# Shaping a minibinder against mannose-6-phosphate isomerase

The starting design is a 65-residue minibinder that rests two helices against a loop-rich surface of bacterial mannose-6-phosphate isomerase. Every structure and outcome here is computed, and none comes from measurement.

Target sequence: MTPIDLAAKLSQFDATWTPHVVADLNGQQVKLAKLEGAFVWHDHADEDELFWVVSGRLRIEFRDAPDAVLGPGQIVVVPRGVEHRPVAEPTAEVVLFEPATTKHTGDVDSERTVRDLPRL

Starting binder sequence: NNTPAGILYKMSMRPQLQRQLAEVEEVLGDYQRKLAEEGPGYAHVVDQLQAQRAKLKRKLAALDQ

Modelled complex:
């Protein structure tokens, strides 16, 4: 087993709001992302999502709950179906941990196809 | 639906969904520009934003049922 150096992996891409898969375990994925500014309100119907701040500052807004404010070494789990808006202040580098959910069901044909995440 | 609870729901949800759609369209425009100017590393986030826009449009259309 070769250790994964998160800083080395983070140095390999510049795109913001684009998770990159770095490991698979138990049907879940460990992803790295660079966050900058505010994203959009969204939820994940079928999976919980862990945010783990490696560097910077992340604020996660919720509709009916206080903001979660994370610095380095802090995590939060956003449960499935919970609408949220992540806001990096001004940037954050994060680990995401969540199930692999790239499957499209035959009866739920999207007008838009979302391509698979990059792997590093 | 046309029940009092259904009407109140539509009145509260329509402005919220319209605001979310406008925010998604603004962010999508920003990332479409990044994709064009900085390259394909932004393709996935553009796909995500386009899917979110489509989802919000479907939710708004459903309020008119």
């Amino acid at each position: 087993m070769t250790p994964i150096d998160l800083a080395a992996k983070l140095s390999q891409f510049d795109a913001t709001w684009t998770p990159h898969v770095v490991a698979d375990l138990n049907g879940q994925q460990v992803k790295l992302a660079k966050l900058e500014g505010a994203f959009v309100w969204h939820d994940h119907a079928d999976e919980d999502e862990l945010f783990w701040v490696v560097s910077g500052r992340l604020r996660i807004e919720f509709r009916d709950a206080p903001d979660a404010v994370l610095g380095p070494g802090q995590i939060v789990v956003v449960p499935r179906g919970v609408e949220h808006r992540p806001v990096a202040e001004p940037t954050a580098e994060v680990v995401l941990f969540e199930p692999a959910t790239t499957k499209h069901t035959g009866d739920v044909d999207s007008e838009r196809t979302v391509r698979d995440l990059p792997r590093l | 639906n046309n029940t009092p609870a259904g009407i109140l729901y539509k009145m509260s949800m329509r402005p919220q969904l319209q605001r979310q759609l406008a925010e998604v369209e603004e962010v999508l425009g920003d990332y479409q520009r990044k994709l064009a100017e900085e390259g394909p590393g932004y393709a996935h986030v553009v796909d995500q934003l386009q899917a979110q826009r489509a989802k919000l449009k479907r939710k708004l259309a459903a309020l008119d049922q």

On binder helix 1, Val24 and Val27 lie against target Val40, while Tyr31 meets target Thr16 and Trp17. On helix 2, Val45 and Leu49 cover the target's hydrophobic Trp17, Phe39 and Val40, and the binder's His44, Asp47 and Gln50 follow the target loop from Arg112 to Leu117. Each trial mutates the template, meaning the best binder so far, and is compared with it.

## Gln50Tyr

What happens when tyrosine replaces Gln50, a helix 2 residue that lies against target Arg112 and hydrogen-bonds to it?

Predicted affinity stays about the same, and the template is kept. The ring still rests on Arg112 but makes no hydrogen bond, and binder Asp47 loses its packing against target Arg115. The broad aromatic face may make up for these losses.

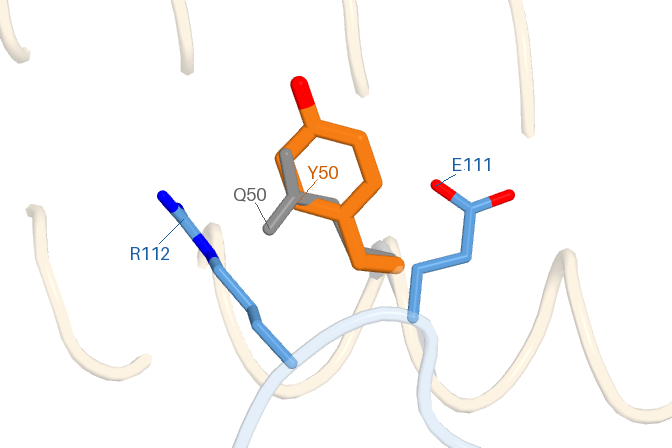
Gln50Tyr beside target Glu111 and Arg112, with the old side chain gray, the new one orange and target residues blue. These views use one predicted model apiece and draw its polar contacts as dashes; the text goes by what most predictions agree on, which may be fewer bonds.

## Ala51Arg

Ala51 on helix 2 only grazes target Arg112 and Val114. How does a long, positive arginine fare here?

The modelled interaction gets weaker, so alanine stays. The arginine lies against target Arg115, and repulsion between the two is a likely cause. Despite some new packing elsewhere, the binder loses Asp47's salt bridge to target Arg115, Gln50's hydrogen bond to target Arg112 and His44's contact with target Val114.

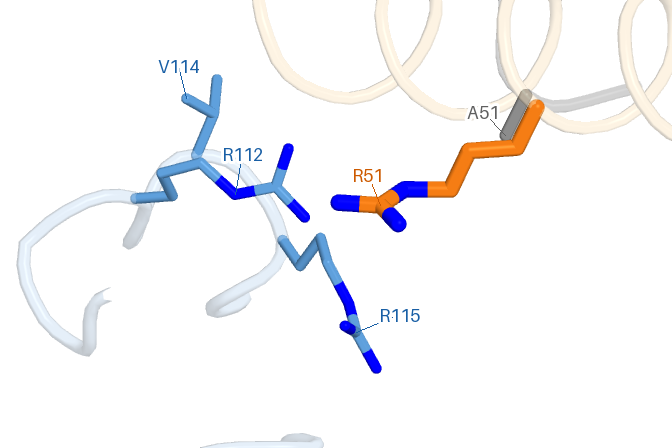
Ala51Arg with target Arg112, Val114 and Arg115.

## Gly41Tyr

What does a tyrosine do in place of Gly41, where helix 2 brushes target Ala15 and Thr18?

Predicted affinity decreases sharply, and the mutation is dropped. The binder can no longer be placed reliably, so there are no new contacts to read. Glycine has no side chain, and this spot may lack room for a bulky ring.

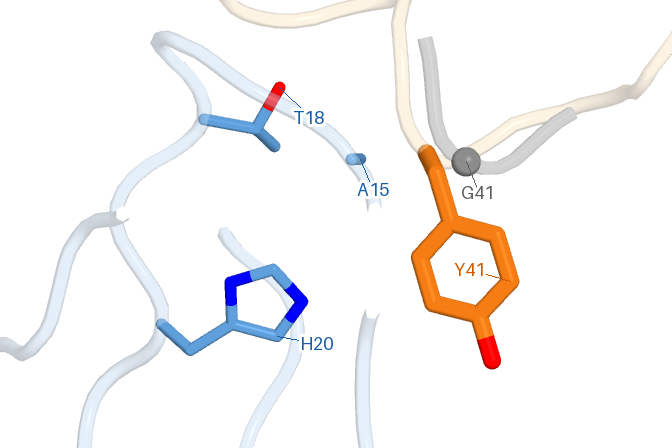
Gly41Tyr near target Ala15, Thr18 and His20.

## Tyr42Thr

Tyr42 on helix 2 leans on target Ala15. What follows if it becomes the smaller threonine?

This is predicted to weaken binding greatly, and tyrosine is retained. No trustworthy binding arrangement emerges, leaving the cause uncertain. Threonine branches close to the backbone, which might disturb this end of the helix.

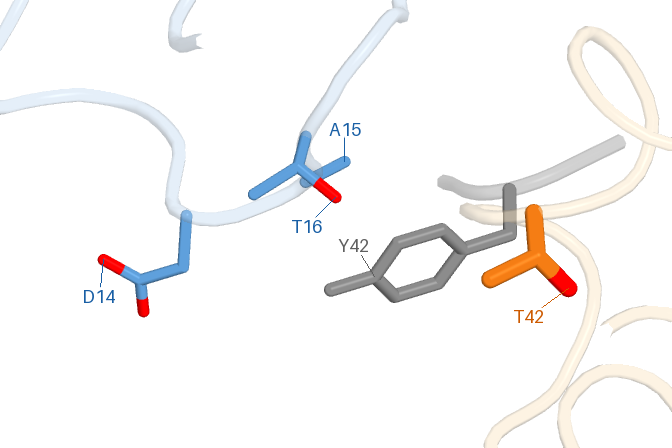
Tyr42Thr alongside target Asp14, Ala15 and Thr16.

## Val24Trp

How does the interface respond when Val24, set against target Val40 on helix 1, grows into tryptophan?

The modelled interaction gets far weaker, and the template stands. The prediction fails to settle on a dependable complex. Both residues are hydrophobic, so size is the likelier problem: the large indole may hold the helix away from the target.

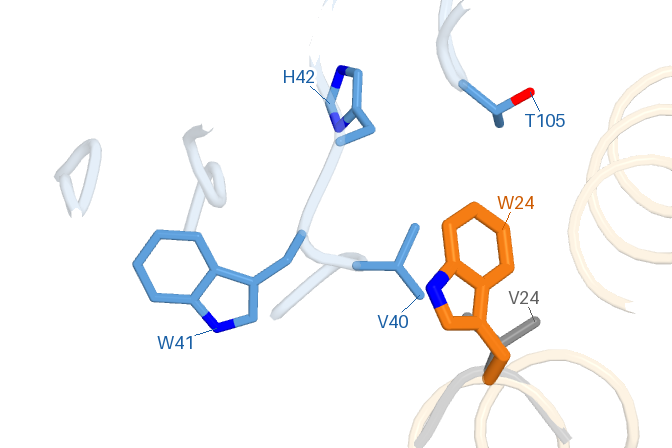
Val24Trp with target Val40, Trp41, His42 and Thr105.

## Gln48Phe

Gln48 on helix 2 makes only faint contact with target Trp17 and Val114. What comes of putting phenylalanine there?

Predicted affinity increases, and this variant becomes the template. The ring packs against target Phe39 and His42, probably extending the hydrophobic patch formed by binder Val45 and Leu49. That appears to outweigh the loss, in this model, of binder Gln50's contacts with target Arg112 and binder Gln52's hydrogen bond to the target Trp41 backbone.

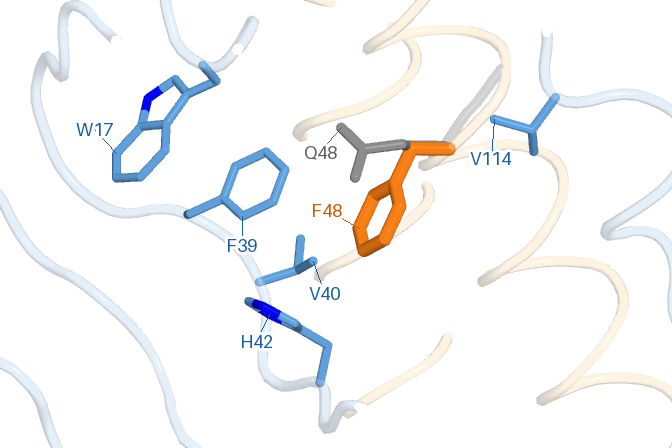
Gln48Phe among target Trp17, Phe39, His42 and Val114.

## Gln20Asp

Gln20 on helix 1 hydrogen-bonds to target Glu83 in the starting design, but in the current template it scarcely reaches Glu83 or nearby Arg63. What does a shorter, negative aspartate change?

It is predicted to strengthen binding and joins Phe48 in the template. Asp20 forms a salt bridge with target Arg63 and packs against target Trp41. Binder Gln16 now meets Arg63 too, and binder Glu23 gains packing and a salt bridge with target Arg85. These gains probably exceed the cost of bringing a negative charge near Glu83.

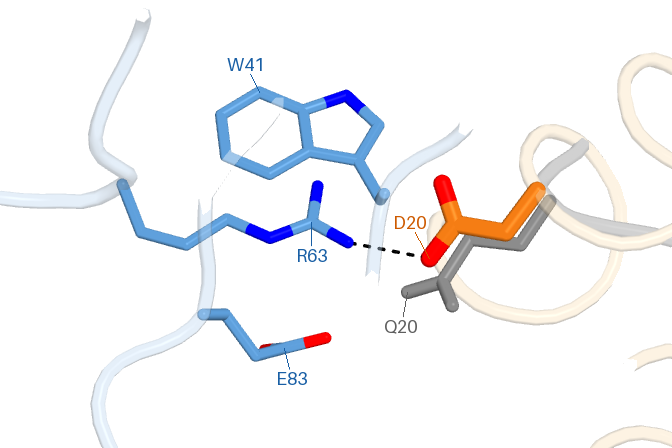
Gln20Asp with target Trp41, Arg63 and Glu83.

## Gln16Arg

With Gln16 of helix 1 resting against target Arg63, what is the effect of arginine in its place?

The modelled interaction is essentially unchanged, so glutamine remains. The new side chain still lies along Arg63, though it brings like charges together, and binder Asp20 loses its packing with target Trp41. A flexible side chain may be able to soften the repulsion.

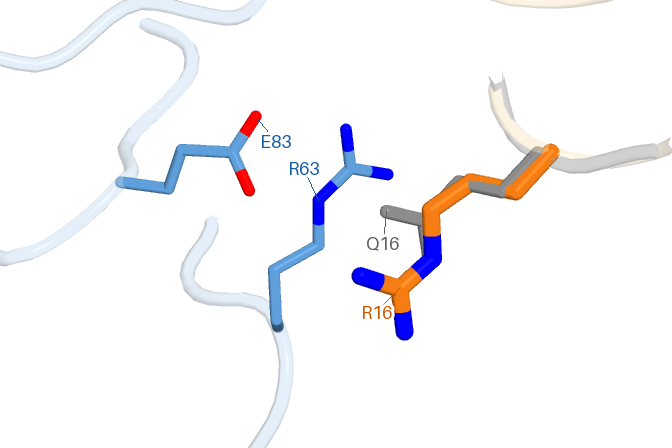
Gln16Arg near target Arg63 and Glu83.

## Tyr42Asn

What if Tyr42, the helix 2 contact for target Ala15, is exchanged for a small, polar asparagine?

Predicted affinity holds roughly level, and the template is unchanged. Asparagine hardly reaches Ala15, so the ring's packing seems dispensable. Threonine's large penalty therefore probably reflects something particular to it, such as its branched shape.

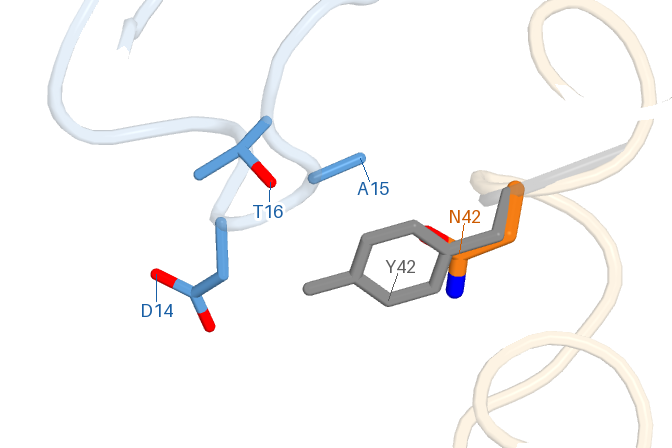
Tyr42Asn beside target Asp14, Ala15 and Thr16.

## Val45Gln

Val45 on helix 2 sits against target Trp17 and Phe39. How does the longer, polar glutamine compare?

A large decrease in predicted affinity follows, and valine stays. Glutamine touches target Trp17 and Thr18 and hydrogen-bonds to the Trp17 backbone, but leaves Phe39. Binder Tyr31 gains a hydrogen bond to the target Thr16 backbone, while some packing against target Arg85 and Arg115 is lost. The added hydrogen bonds apparently cannot repay the cost of placing an amide at a hydrophobic contact.

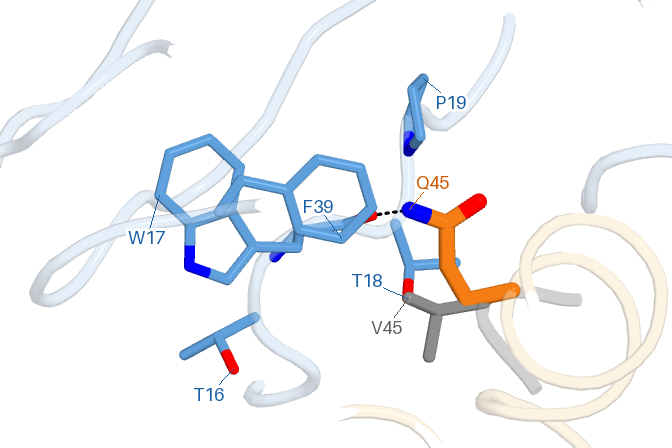
Val45Gln with target Thr16, Trp17, Thr18 and Phe39.

## Gln16Ile

Does it matter if Gln16, which touches target Arg63 from helix 1, turns into hydrophobic isoleucine?

Predicted binding is about as strong as before, and the mutation is not carried forward. Isoleucine only skims Arg63, binder Arg19 comes near that same positive charge, and binder Asp20 stops packing against target Trp41. Together with the arginine trial, this suggests that position 16 contributes little.

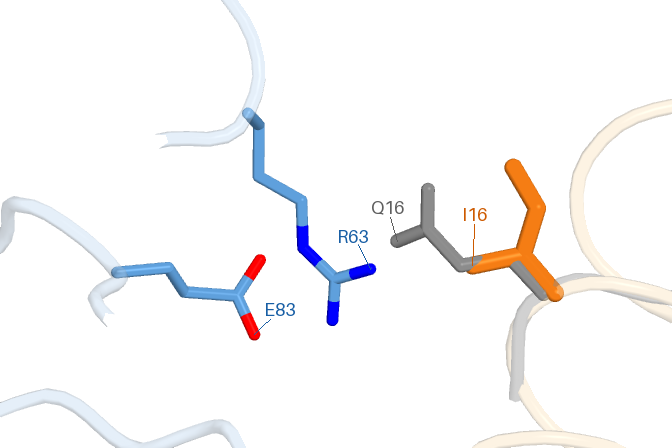
Gln16Ile next to target Arg63 and Glu83.

## Arg53Asn

Arg53 on helix 2 holds its positive charge near target Arg112. What happens with a neutral asparagine instead?

There is no clear shift in predicted affinity, so the template keeps arginine. Asparagine removes the pairing of like charges but finds no steady partner on the target. The original repulsion is presumably mild, perhaps screened by water.

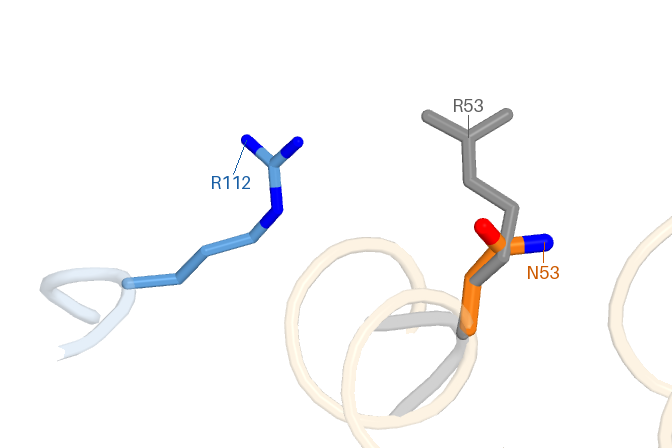
Arg53Asn with target Arg112.

## Lys55Ile

What results from swapping Lys55, which forms a salt bridge from helix 2 to target Asp43, for isoleucine?

The modelled interaction keeps much the same strength, and the template stays. The salt bridge disappears, leaving only a glancing contact with target His104. This charge pair seems to add little, as is common for salt bridges exposed to water.

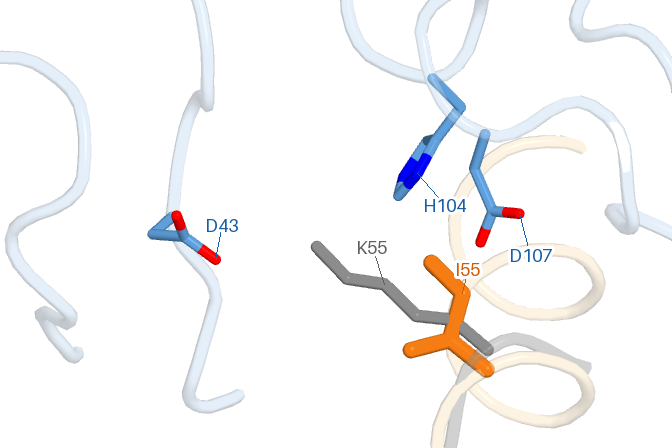
Lys55Ile near target Asp43, His104 and Asp107.

## His44Ser

His44 on helix 2 nestles against target Val114, Arg115 and Leu117 and hydrogen-bonds to the Arg115 backbone. How does a small serine do there?

Predicted affinity hardly moves, and histidine is retained. Serine makes only marginal contact with target Thr18, Leu117 and Pro118, and binder Glu23 loses its packing against target Arg85. The contacts do not explain why giving up so much costs so little.

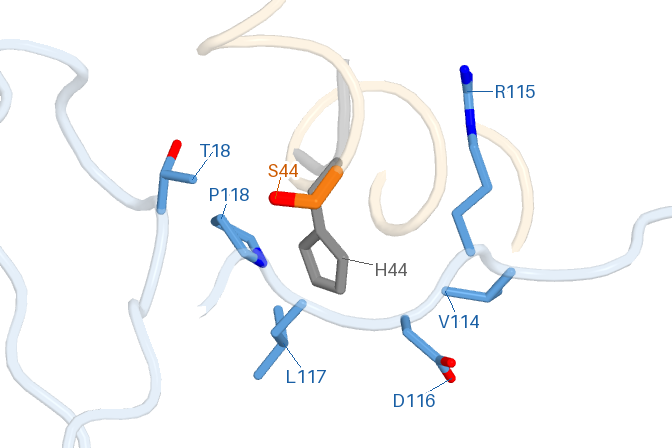
His44Ser among target Thr18, Val114, Arg115, Leu117 and Pro118.

## Val27Met

What does a longer, flexible methionine bring in place of Val27, a helix 1 contact for target Val40?

It leaves predicted binding about level and is not adopted. Methionine reaches target Trp17 and Phe39 as well as Val40. However, binder Tyr31, Glu23 and Ala43 lose their packing with target Trp17, Arg85 and Arg115, respectively, so gains and losses may cancel.

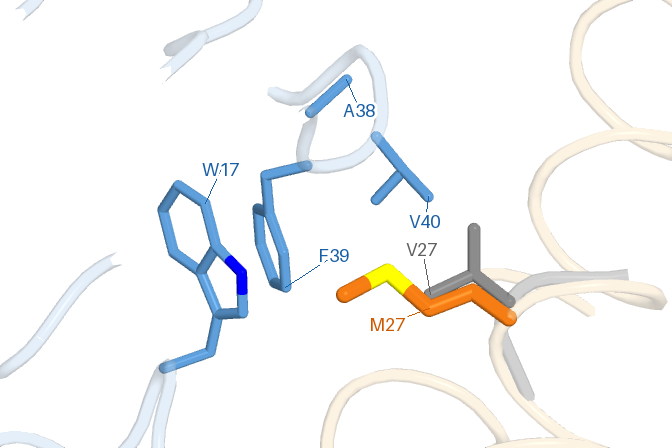
Val27Met with target Trp17, Phe39 and Val40.

## His44Tyr

How does a larger ring, tyrosine, compare with His44, which links helix 2 to target Val114, Arg115 and Leu117?

The two give similar predicted affinity, so the template stands. Tyrosine keeps the contacts with Val114 and Leu117 and adds target Thr18, Pro19 and His104. It gives up Arg115, including the backbone hydrogen bond, and binder Glu23 again loses packing with target Arg85. With serine also tolerated, side-chain size seems to matter little here.

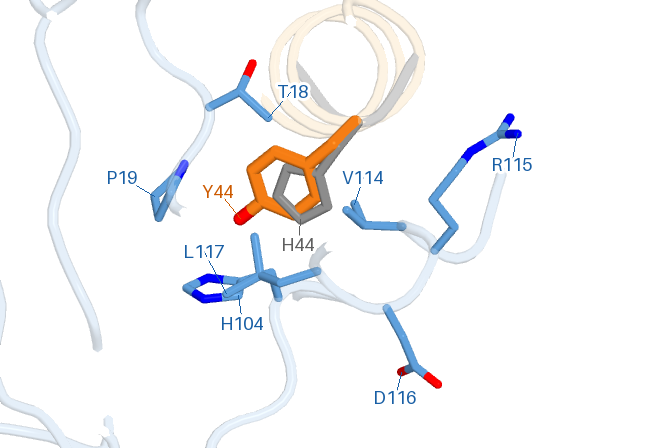
His44Tyr among target Thr18, Pro19, His104, Val114, Arg115 and Leu117.

## Glu23Gln

Glu23 on helix 1 lies against target Val40 and Arg85, forming a salt bridge with the latter. What if glutamine keeps the shape but removes the charge?

The modelled interaction is about as strong, and glutamate stays. Glutamine preserves both packing contacts and hydrogen-bonds to the backbone of target Trp41, which may compensate for the missing salt bridge.

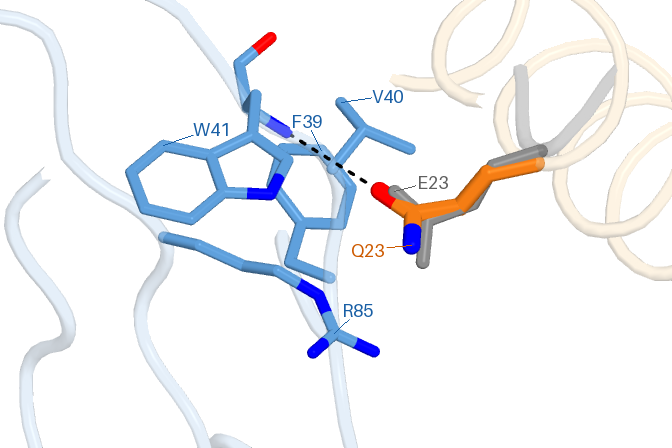
Glu23Gln beside target Val40, Trp41 and Arg85.

## Glu23Trp

What happens when a bulky tryptophan takes over from Glu23, beside target Val40 and Arg85?

Predicted affinity shows little change, and the template is kept. Tryptophan rests on target Ala38 and Val40 and hydrogen-bonds to the target Phe39 backbone, while binder His44 loses its packing with target Arg115. Position 23 seems able to trade its salt bridge for other contacts of similar worth.

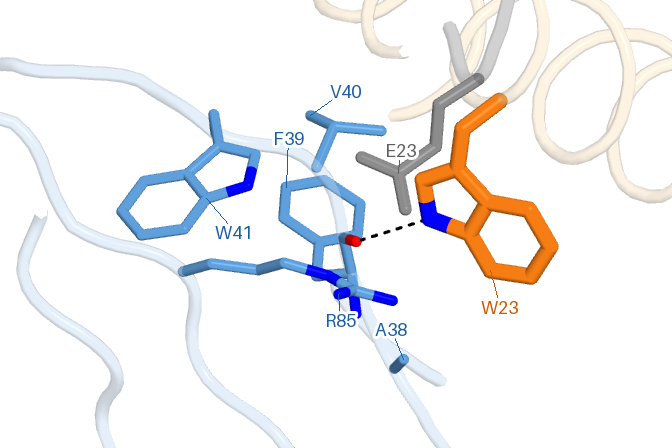
Glu23Trp with target Ala38, Phe39, Val40 and Arg85.

## Gln20Asp + Gln48Phe

The best design overall carries Gln20Asp + Gln48Phe. Its predicted affinity is far higher than that of the starting design, and its interface is modelled with confidence.

Final binder sequence: NNTPAGILYKMSMRPQLQRDLAEVEEVLGDYQRKLAEEGPGYAHVVDFLQAQRAKLKRKLAALDQ

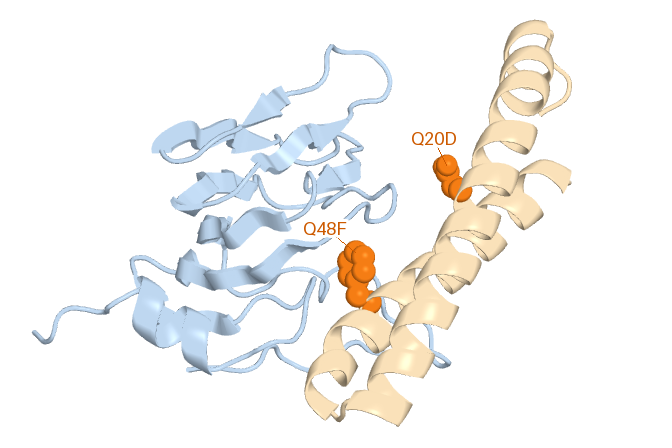
The whole final complex, with the target pale blue, the binder pale orange and the side chains of Gln20Asp + Gln48Phe as orange spheres.

## What does this target want from a binder?

The predictions favor a hydrophobic center over target Trp17, Phe39, Val40 and His42. The binder supplies it with compact valines at 24 and 45 and an aromatic ring at 48, alongside Tyr31 and Leu49, which these trials leave untested. Next to this patch, they favor a short acidic side chain at binder position 20, paired with target Arg63.

They disfavor bulky rings at binder positions 24 and 41, polar glutamine at 45, threonine at 42, and arginine at 51, close to target Arg115. Binder positions 16, 23, 27, 44, 50, 53 and 55 accept the replacements tried without clear gain, as does 42 with asparagine. Extra contacts alone do not ensure higher predicted affinity, which rises here when a side chain with little initial contact is replaced by one that suits the shape and chemistry opposite it.